# Tuning a helical minibinder against a MoaD/ThiS family protein

The target was a MoaD/ThiS family protein from Photobacterium, possibly just one domain of it.

Target sequence: MNTEINVVINVPKALGESVEISLNKPSSILEVINNNLEKSIIDKIIYDNEFSRFALIYLNGERVKNSDSLVFTSKNDIDIIIPMAGG

Starting minibinder, 81 residues: SEEEEKKKIIKEILEYIEELIDEGKSLSKILDAFDASKAFYDKLGNEEAVDIAKKFKEKFEENGTKDLKVALEEVKKEFLQ

Here is the predicted structure of the unmutated complex.
């Protein structure tokens, strides 16, 4: 393998377990999420190829609002927080 | 009663915040989660939701209190009795 892009994807514990993957090329956060998370989780955070306004997405500790942001460094932490909806 | 329903809703959000703290989320992520939950608080009154988040931050920043769990417990005491 000639890629060294490692990613940990942390999802809300109620929805599933964290996923650890390796990428063979730089990818957008959107691609990483769509290719590696369960559809039930994806449906809560992605609408029309954009992040839901109720999803909090962090890449290496920094808030990301753009689903086109690239994952390209050797070690990455994607943290996904979905605050409770009212009800 | 309406007051009991408000406390139930407050309890649910504070339990969610406690899970975030237990998962090791930073203060900034916790505050973001409070802020993103304001629609959840629309049934309670937006001012109460803002007060809870402000109180949590104040308790964390108080002299000698740099522990997210301690701050959360003090907020629980104030709003859930």
């Amino acid at each position: 393998m000639n890629t060294e892009i490692n990613v940990v994807i942390n999802v809300p514990k109620a929805l599933g377990e964290s996923v650890e993957i390796s990428l063979n090329k730089p990818s957008s956060i959107l691609e990483v999420i769509n290719n590696n998370l369960e559809k039930s989780i994806i449906d809560k955070i992605i609408y029309d190829n954009e992040f839901s306004r109720f999803a909090l997405i962090y890449l290496n500790g920094e808030r990301v609002k753009n689903s086109d942001s690239l994952v390209f460094t050797s070690k990455n932490d994607i943290d996904i927080i979905i605050p409770m909806a009212g009800g | 009663s309406e007051e009991e329903e408000k406390k139930k809703i407050i309890k649910e959000i504070l339990e969610y915040i406690e899970e975030l703290i237990d998962e090791g989320k930073s203060l900034s992520k916790i505050l973001d989660a409070f802020d993103a939950s304001k629609a959840f608080y629309d049934k309670l009154g937006n001012e109460e939701a803002v007060d809870i988040a402000k109180k949590f931050k104040e308790k964390f920043e108080e002299n000698g209190t740099k522990d997210l769990k301690v701050a959360l417990e003090e907020v629980k005491k104030e709003f859930l009795q």

All structures and outcomes here came from computation, and experiments might tell a different story.

The starting design lay against the target's strands and nearby loops, using two helices and the loop between them. From the first helix, Tyr16 hydrogen-bonded to the backbone of target Ile82 and rested on Pro83 and Met84, while Leu20 met Ile81. Binder Lys25, in the loop, and Lys29, on the second helix, each formed a salt bridge with target Asp79 and leaned on Ile81, with Lys29 also touching Tyr58. Further along, binder Asp32 hydrogen-bonded to target Tyr58, Asp32 and Ala36 sat against target Leu56, and Phe40 reached target Ala85.

Every mutation below was made in the binder. Each variant was built from and compared with the best design so far, called the reference, which changed only where stated.

1. The first variant combined Tyr16Trp and Lys29Met. Tyr16 had lain along target residues 82 to 84, and Lys29 had touched target Tyr58, Asp79 and Ile81. The pair was predicted to strengthen binding greatly and became the reference. Trp16 kept Pro83 and Met84 and added Ile81, while Met29 gave up the salt bridge but retained all three neighbors. A broader ring and an uncharged chain probably suited this largely nonpolar surface, though their contributions could not be separated.

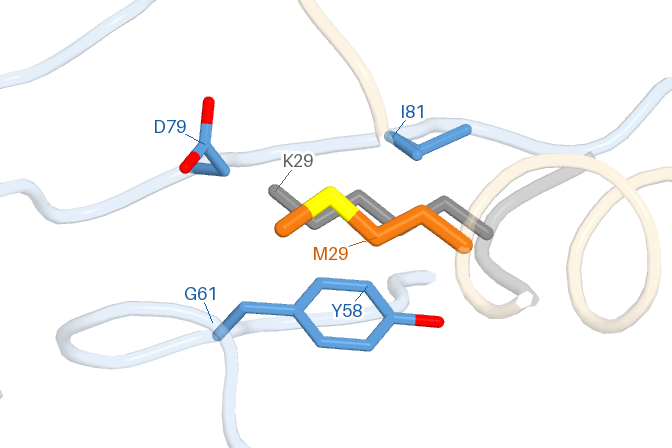
Lys29Met beside target Tyr58, Gly61, Asp79 and Ile81, with the old side chain gray, the new one orange and target residues blue, as in all the close-ups. Only one of the repeated predictions is pictured each time, with dashes for its possible hydrogen bonds; the text counts only contacts that most of the models share.

2. Next came Glu23Gln and Met29Glu. Glu23 had rested against target Lys13, and Met29 against target Tyr58, Asp79 and Ile81. This variant ranked far lower, and the model could not place it reliably. A carboxylate at position 29 would face both greasy side chains and the like-charged Asp79, a plausible problem, although Gln23 may have contributed.

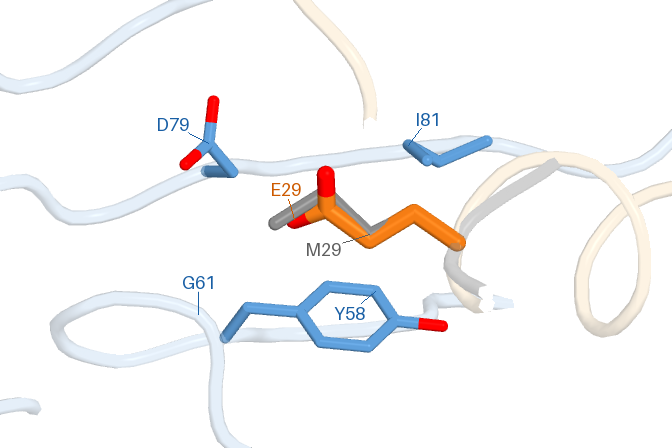
Met29Glu near target Tyr58, Gly61, Asp79 and Ile81, with the variant overlaid on the earlier design's pose.

3. Ala36Leu enlarged a second-helix residue that, in the reference, touched only target Pro83. It came out ahead in the prediction and was carried forward. Leu36 reached target Phe54 and Leu56 as well as Pro83, apparently filling hydrophobic space that a methyl group had left open. Binder Trp16 and Phe40 also shifted, both leaving target Met84 and picking up Ile82 and Phe54, respectively.

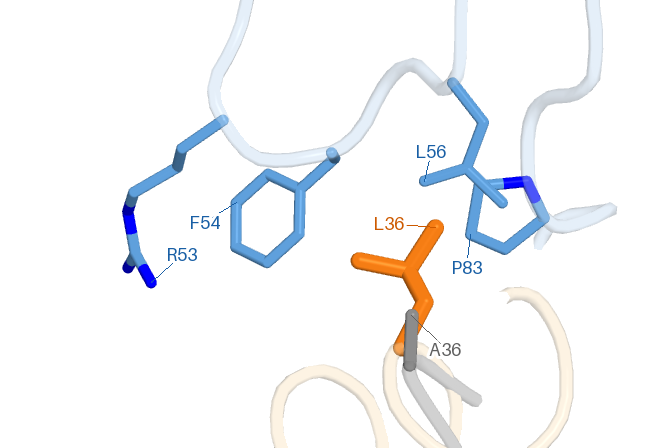
Ala36Leu among target Arg53, Phe54, Leu56 and Pro83.

4. Trp16Tyr was paired with Phe40Lys. Trp16 had covered target Ile81, Ile82 and Pro83 and hydrogen-bonded to the Ile82 backbone, while Phe40 had lain on target Phe54 and Pro83. Predicted binding weakened sharply. Tyr16 held on to Pro83 alone, and Lys40 found no lasting partner. Losing nonpolar coverage in both places was the likely cost.

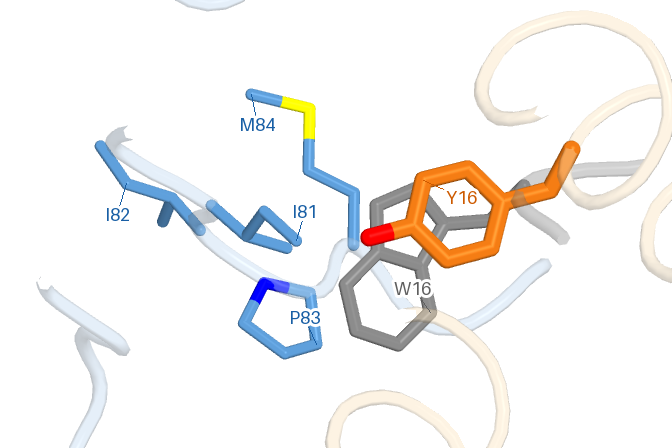
Trp16Tyr alongside target Ile81, Ile82, Pro83 and Met84.

5. Met29Ser, on its own, swapped the side chain lying across target Tyr58, Asp79 and Ile81 for a short, polar one. The variant ranked much worse and had no dependable pose. Serine was probably too small to span those residues, which suggested that reach mattered here.

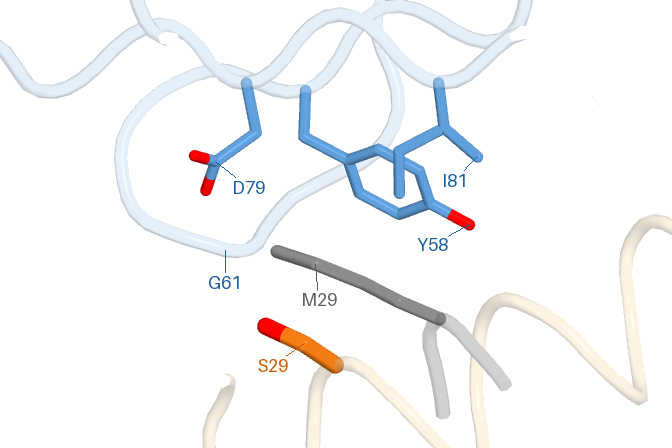
Met29Ser with target Tyr58, Gly61, Asp79 and Ile81.

6. Ala33Gly and Ala39Asp changed two alanines that only grazed the target, at Leu56 and Phe54 respectively. Together they came out far behind in the prediction. Gly33 brushed Leu56 and Pro83, and Asp39 met target Gly86. The interface rearranged: Trp16 lost target Ile81 and Ile82, Leu36 lost Phe54, and Trp16, Ser37 and Phe40 engaged target Met84. Glycine and aspartate both form helices less readily than alanine, so the second helix may have suffered.

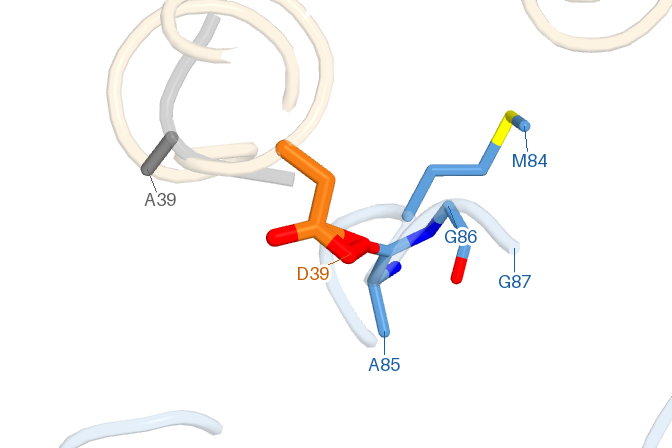
Ala39Asp near target Met84, Ala85, Gly86 and Gly87, with the old binder superimposed on the new pose.

7. Glu19Asp accompanied Lys25Tyr. Glu19 had only skimmed target Met84, whereas Lys25 had formed a salt bridge with target Asp79 and lain against Ile81. The ranking fell a long way, and the binder's position became uncertain. Tyrosine could not replace the charge pair, which seemed the likelier cause, but a helix-weakening Asp19 could not be excluded.

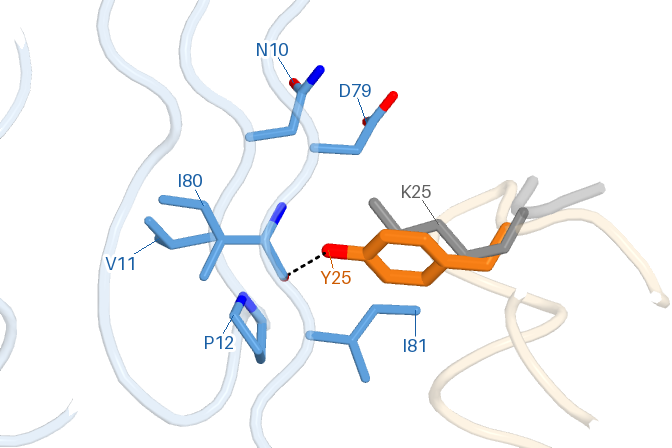
Lys25Tyr beside target Asn10, Val11, Pro12, Asp79, Ile80 and Ile81.

8. Here Trp16Tyr came with Glu23Phe. Trp16 had spanned target residues 81 to 83, and Glu23 had hydrogen-bonded to the backbone of target Lys13. The combination was predicted to diminish binding greatly, and no convincing complex emerged. Phenylalanine's side chain cannot make that hydrogen bond, and the smaller ring at position 16 may have compounded the loss.

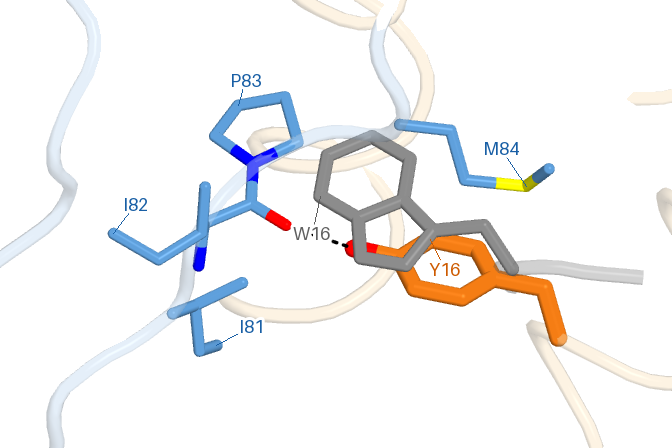
Trp16Tyr against target Ile81, Ile82, Pro83 and Met84.

9. Another variant joined Trp16Tyr to Phe40Leu, altering the rings that lay on target residues 81 to 83 and on target Phe54 and Pro83. It ranked far lower. Tyr16 reproduced tryptophan's contacts, hydrogen bond included, while Leu40 kept only Phe54. Binder Tyr41 gained target Met84, but Glu23 lost its bond to target Lys13 and Lys25 slipped off Ile81. Smaller side chains may have fitted less snugly, though the contacts did not fully explain so large a drop.

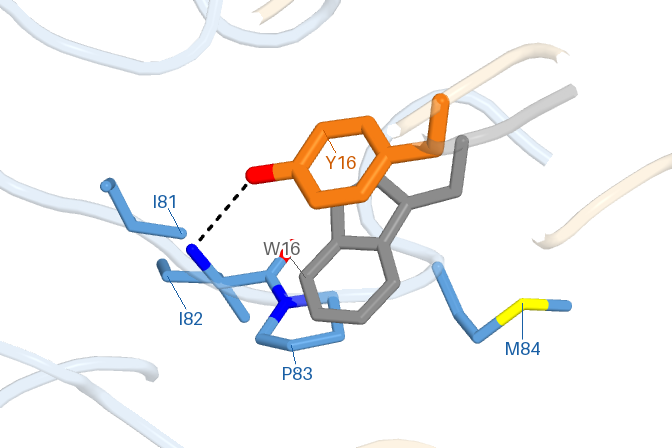
Trp16Tyr next to target Ile81, Ile82, Pro83 and Met84.

10. Glu23Arg and Phe40Met replaced the residue bonded to the target's Lys13 backbone and the ring on target Phe54 and Pro83. The result was a much worse ranking. Arg23 bonded to the backbone of target Val11 instead and lay against Lys13, while Met40 retained only Pro83. Putting like charges together and uncovering Phe54 could each have hurt.

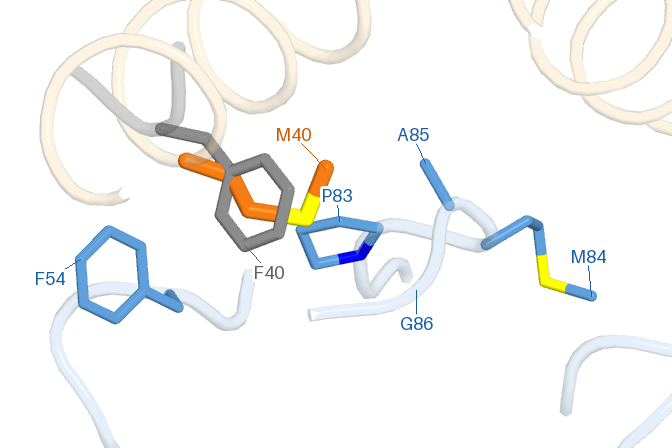
Phe40Met near target Phe54, Pro83, Met84, Ala85 and Gly86.

11. Glu23Tyr was tried with Leu36Ala. Glu23 had bonded to target Lys13, and Leu36 had nestled among target Phe54, Leu56 and Pro83. The prediction put this variant far behind, without a trustworthy pose. Restoring alanine presumably undid the earlier gain at position 36, and a bulky ring at 23 may have disturbed the polar contact too.

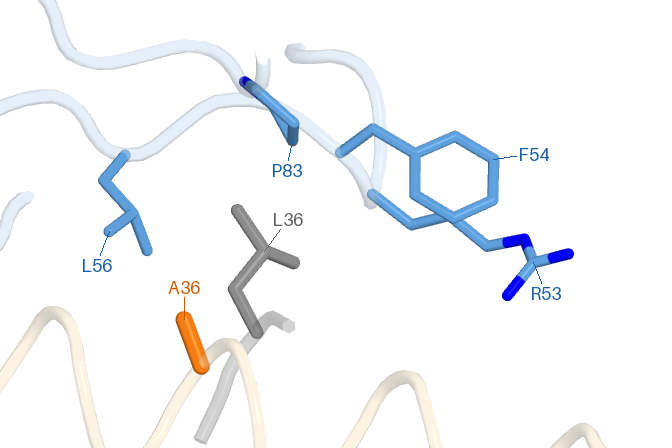
Leu36Ala by target Arg53, Phe54, Leu56 and Pro83, with the variant placed on the earlier design's pose.

12. Leu36Ala and Phe40Leu shrank two residues that both touched target Phe54 and Pro83, with Leu36 also meeting Leu56. The variant ranked lower. Ala36 kept just Pro83, and Leu40 merely brushed Pro83 and Met84, so neither covered Phe54, a likely reason for the decline. Trp16 also lost target Ile82 and Glu23 its hydrogen bond, though Lys25 settled against target Asp79. This drop was milder than in variants 9 and 11, hinting that Tyr16 and Tyr23 had carried costs of their own.

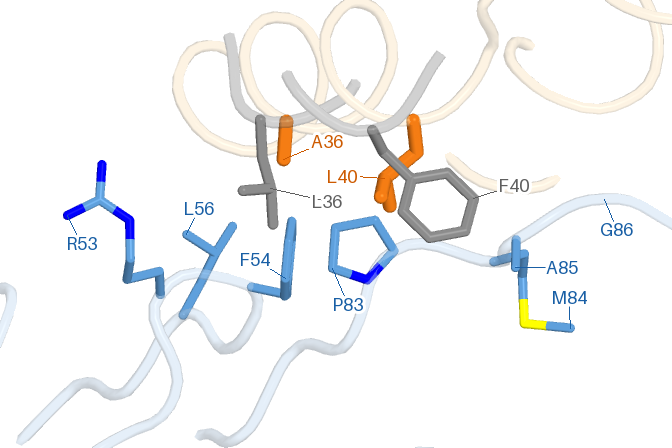
Leu36Ala and Phe40Leu with target Arg53, Phe54, Leu56, Pro83, Met84, Ala85 and Gly86.

13. Ala33Gly, now alone, removed a methyl group that lightly touched target Leu56. It was predicted to weaken binding substantially. Gly33 still grazed Leu56 and also Pro83, while Trp16 added target Met84 and Glu23 leaned on target Lys13. These contacts offered no explanation; glycine's flexibility may have destabilized the helix.

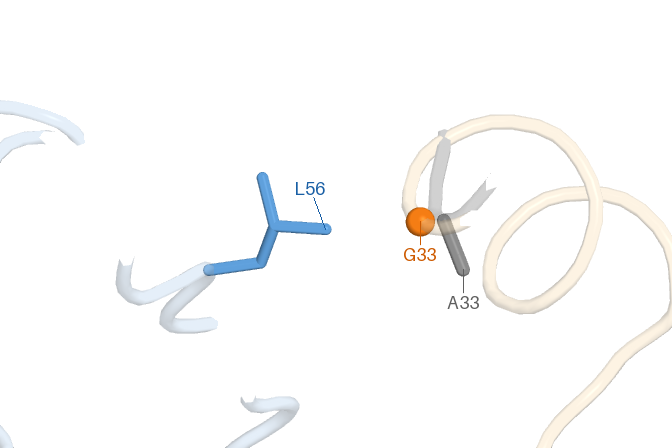
Ala33Gly opposite target Leu56.

14. Glu23Trp and Met29Leu changed the partner of target Lys13 and the chain across target Tyr58, Asp79 and Ile81. This pair ranked far worse, with no reliable placement. Leucine is hydrophobic but shorter than methionine and branched, so it may have fitted poorly. Tryptophan at the polar position 23 could equally have been responsible.

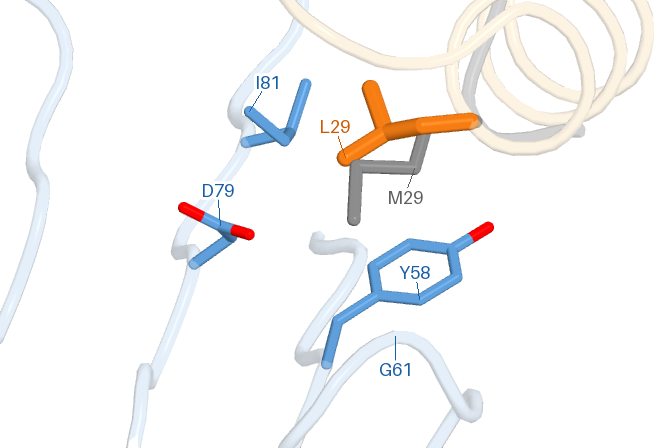
Met29Leu beside target Tyr58, Gly61, Asp79 and Ile81.

15. Phe40Ile exchanged the ring on target Phe54 and Pro83 for a branched aliphatic group. Predicted binding was essentially unchanged, and the reference kept Phe40. Ile40 touched both of the same residues, suggesting that covering them mattered more than aromaticity. Leucine, methionine and lysine had each lost at least one, though always in the company of another mutation.

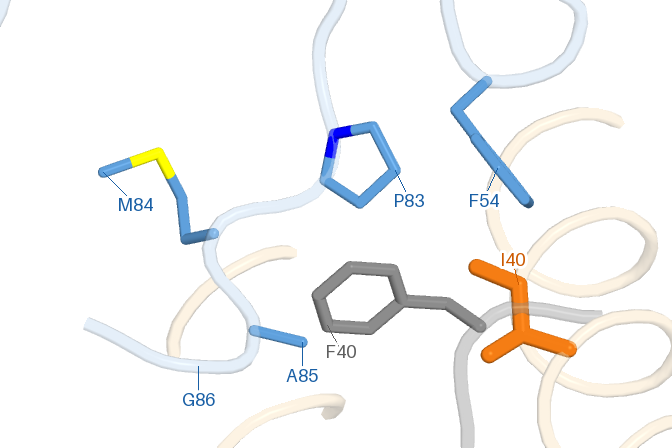
Phe40Ile near target Phe54, Pro83, Met84, Ala85 and Gly86.

16. Ala39Glu was combined with Lys43Phe. Ala39 had scarcely reached target Phe54, and Lys43 had made no consistent contact. The two were predicted to boost binding, and this variant became the reference. Glu39 formed a salt bridge with target Arg53, and both new side chains lay against Phe54. Trp16 gained target Met84 and Leu36 gained Ile82, while Met29 let go of Ile81. The charge pair and the fuller enclosure of Phe54 were both plausible benefits, but neither mutation was tested alone.

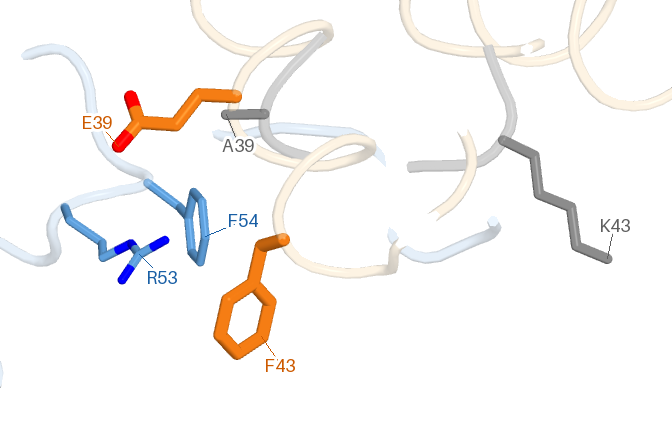
Ala39Glu and Lys43Phe with target Arg53 and Phe54.

17. Ala33Gly was then made in the new reference, where Ala33 lightly touched target Leu56 and Ile81. It came out far behind in the prediction. Gly33 kept those faint contacts, but Trp16 lost target Ile81 and Ile82, even as Lys25 gained target Asp79 and Met29 gained Gly61 and Ile81. As before, a less stable helix was a reasonable guess.

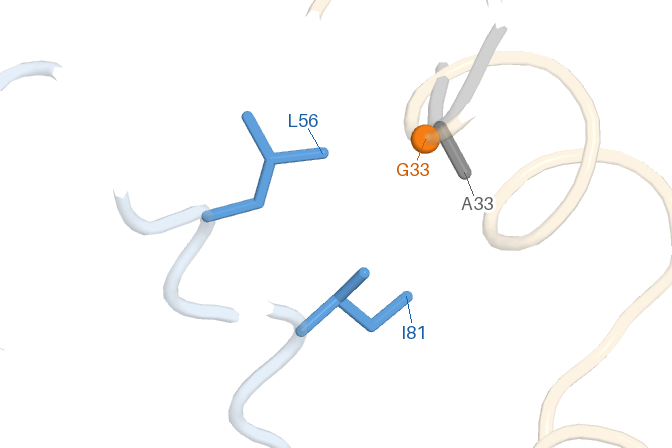
Ala33Gly facing target Leu56 and Ile81.

The best design overall was variant 16, carrying Tyr16Trp, Lys29Met, Ala36Leu, Ala39Glu and Lys43Phe. It ranked far higher than the start, and its interface was modelled with confidence.

Final sequence: SEEEEKKKIIKEILEWIEELIDEGKSLSMILDAFDLSKEFYDFLGNEEAVDIAKKFKEKFEENGTKDLKVALEEVKKEFLQ

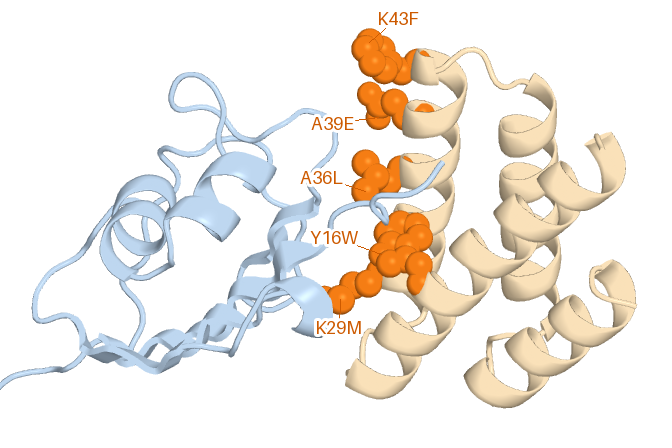
The whole final complex, with the target pale blue, the binder pale orange and side chains that differ from the start shown as orange spheres.

For this target, the predictions favored broad hydrophobic coverage with polar contacts around it. Binder Trp16 covered target Ile81 through Met84 and bonded to the Ile82 backbone, with Leu20 also on Ile81. Position 29 did best with long, uncharged methionine against target Tyr58 and Asp79. Around target Phe54, the favored set was leucine at 36, phenylalanine or isoleucine at 40, and phenylalanine at 43 introduced together with glutamate at 39.

The polar pairs in the best model were binder Glu23 with target Lys13, Lys25 with Asp79, Asp32 with Tyr58, and Glu39 with Arg53. Leu20 and Asp32 were never varied, so their roles rested on the structures alone.

The predictions argued most directly against glycine at 33, serine at 29 and alanine in place of Leu36. Returning to tyrosine at 16, replacing Glu23 or Lys25, putting glutamate or leucine at 29 or aspartate at 19 or 39, and using lysine, leucine or methionine at 40 also fared poorly, but only as parts of double mutants, so those cautions were less certain.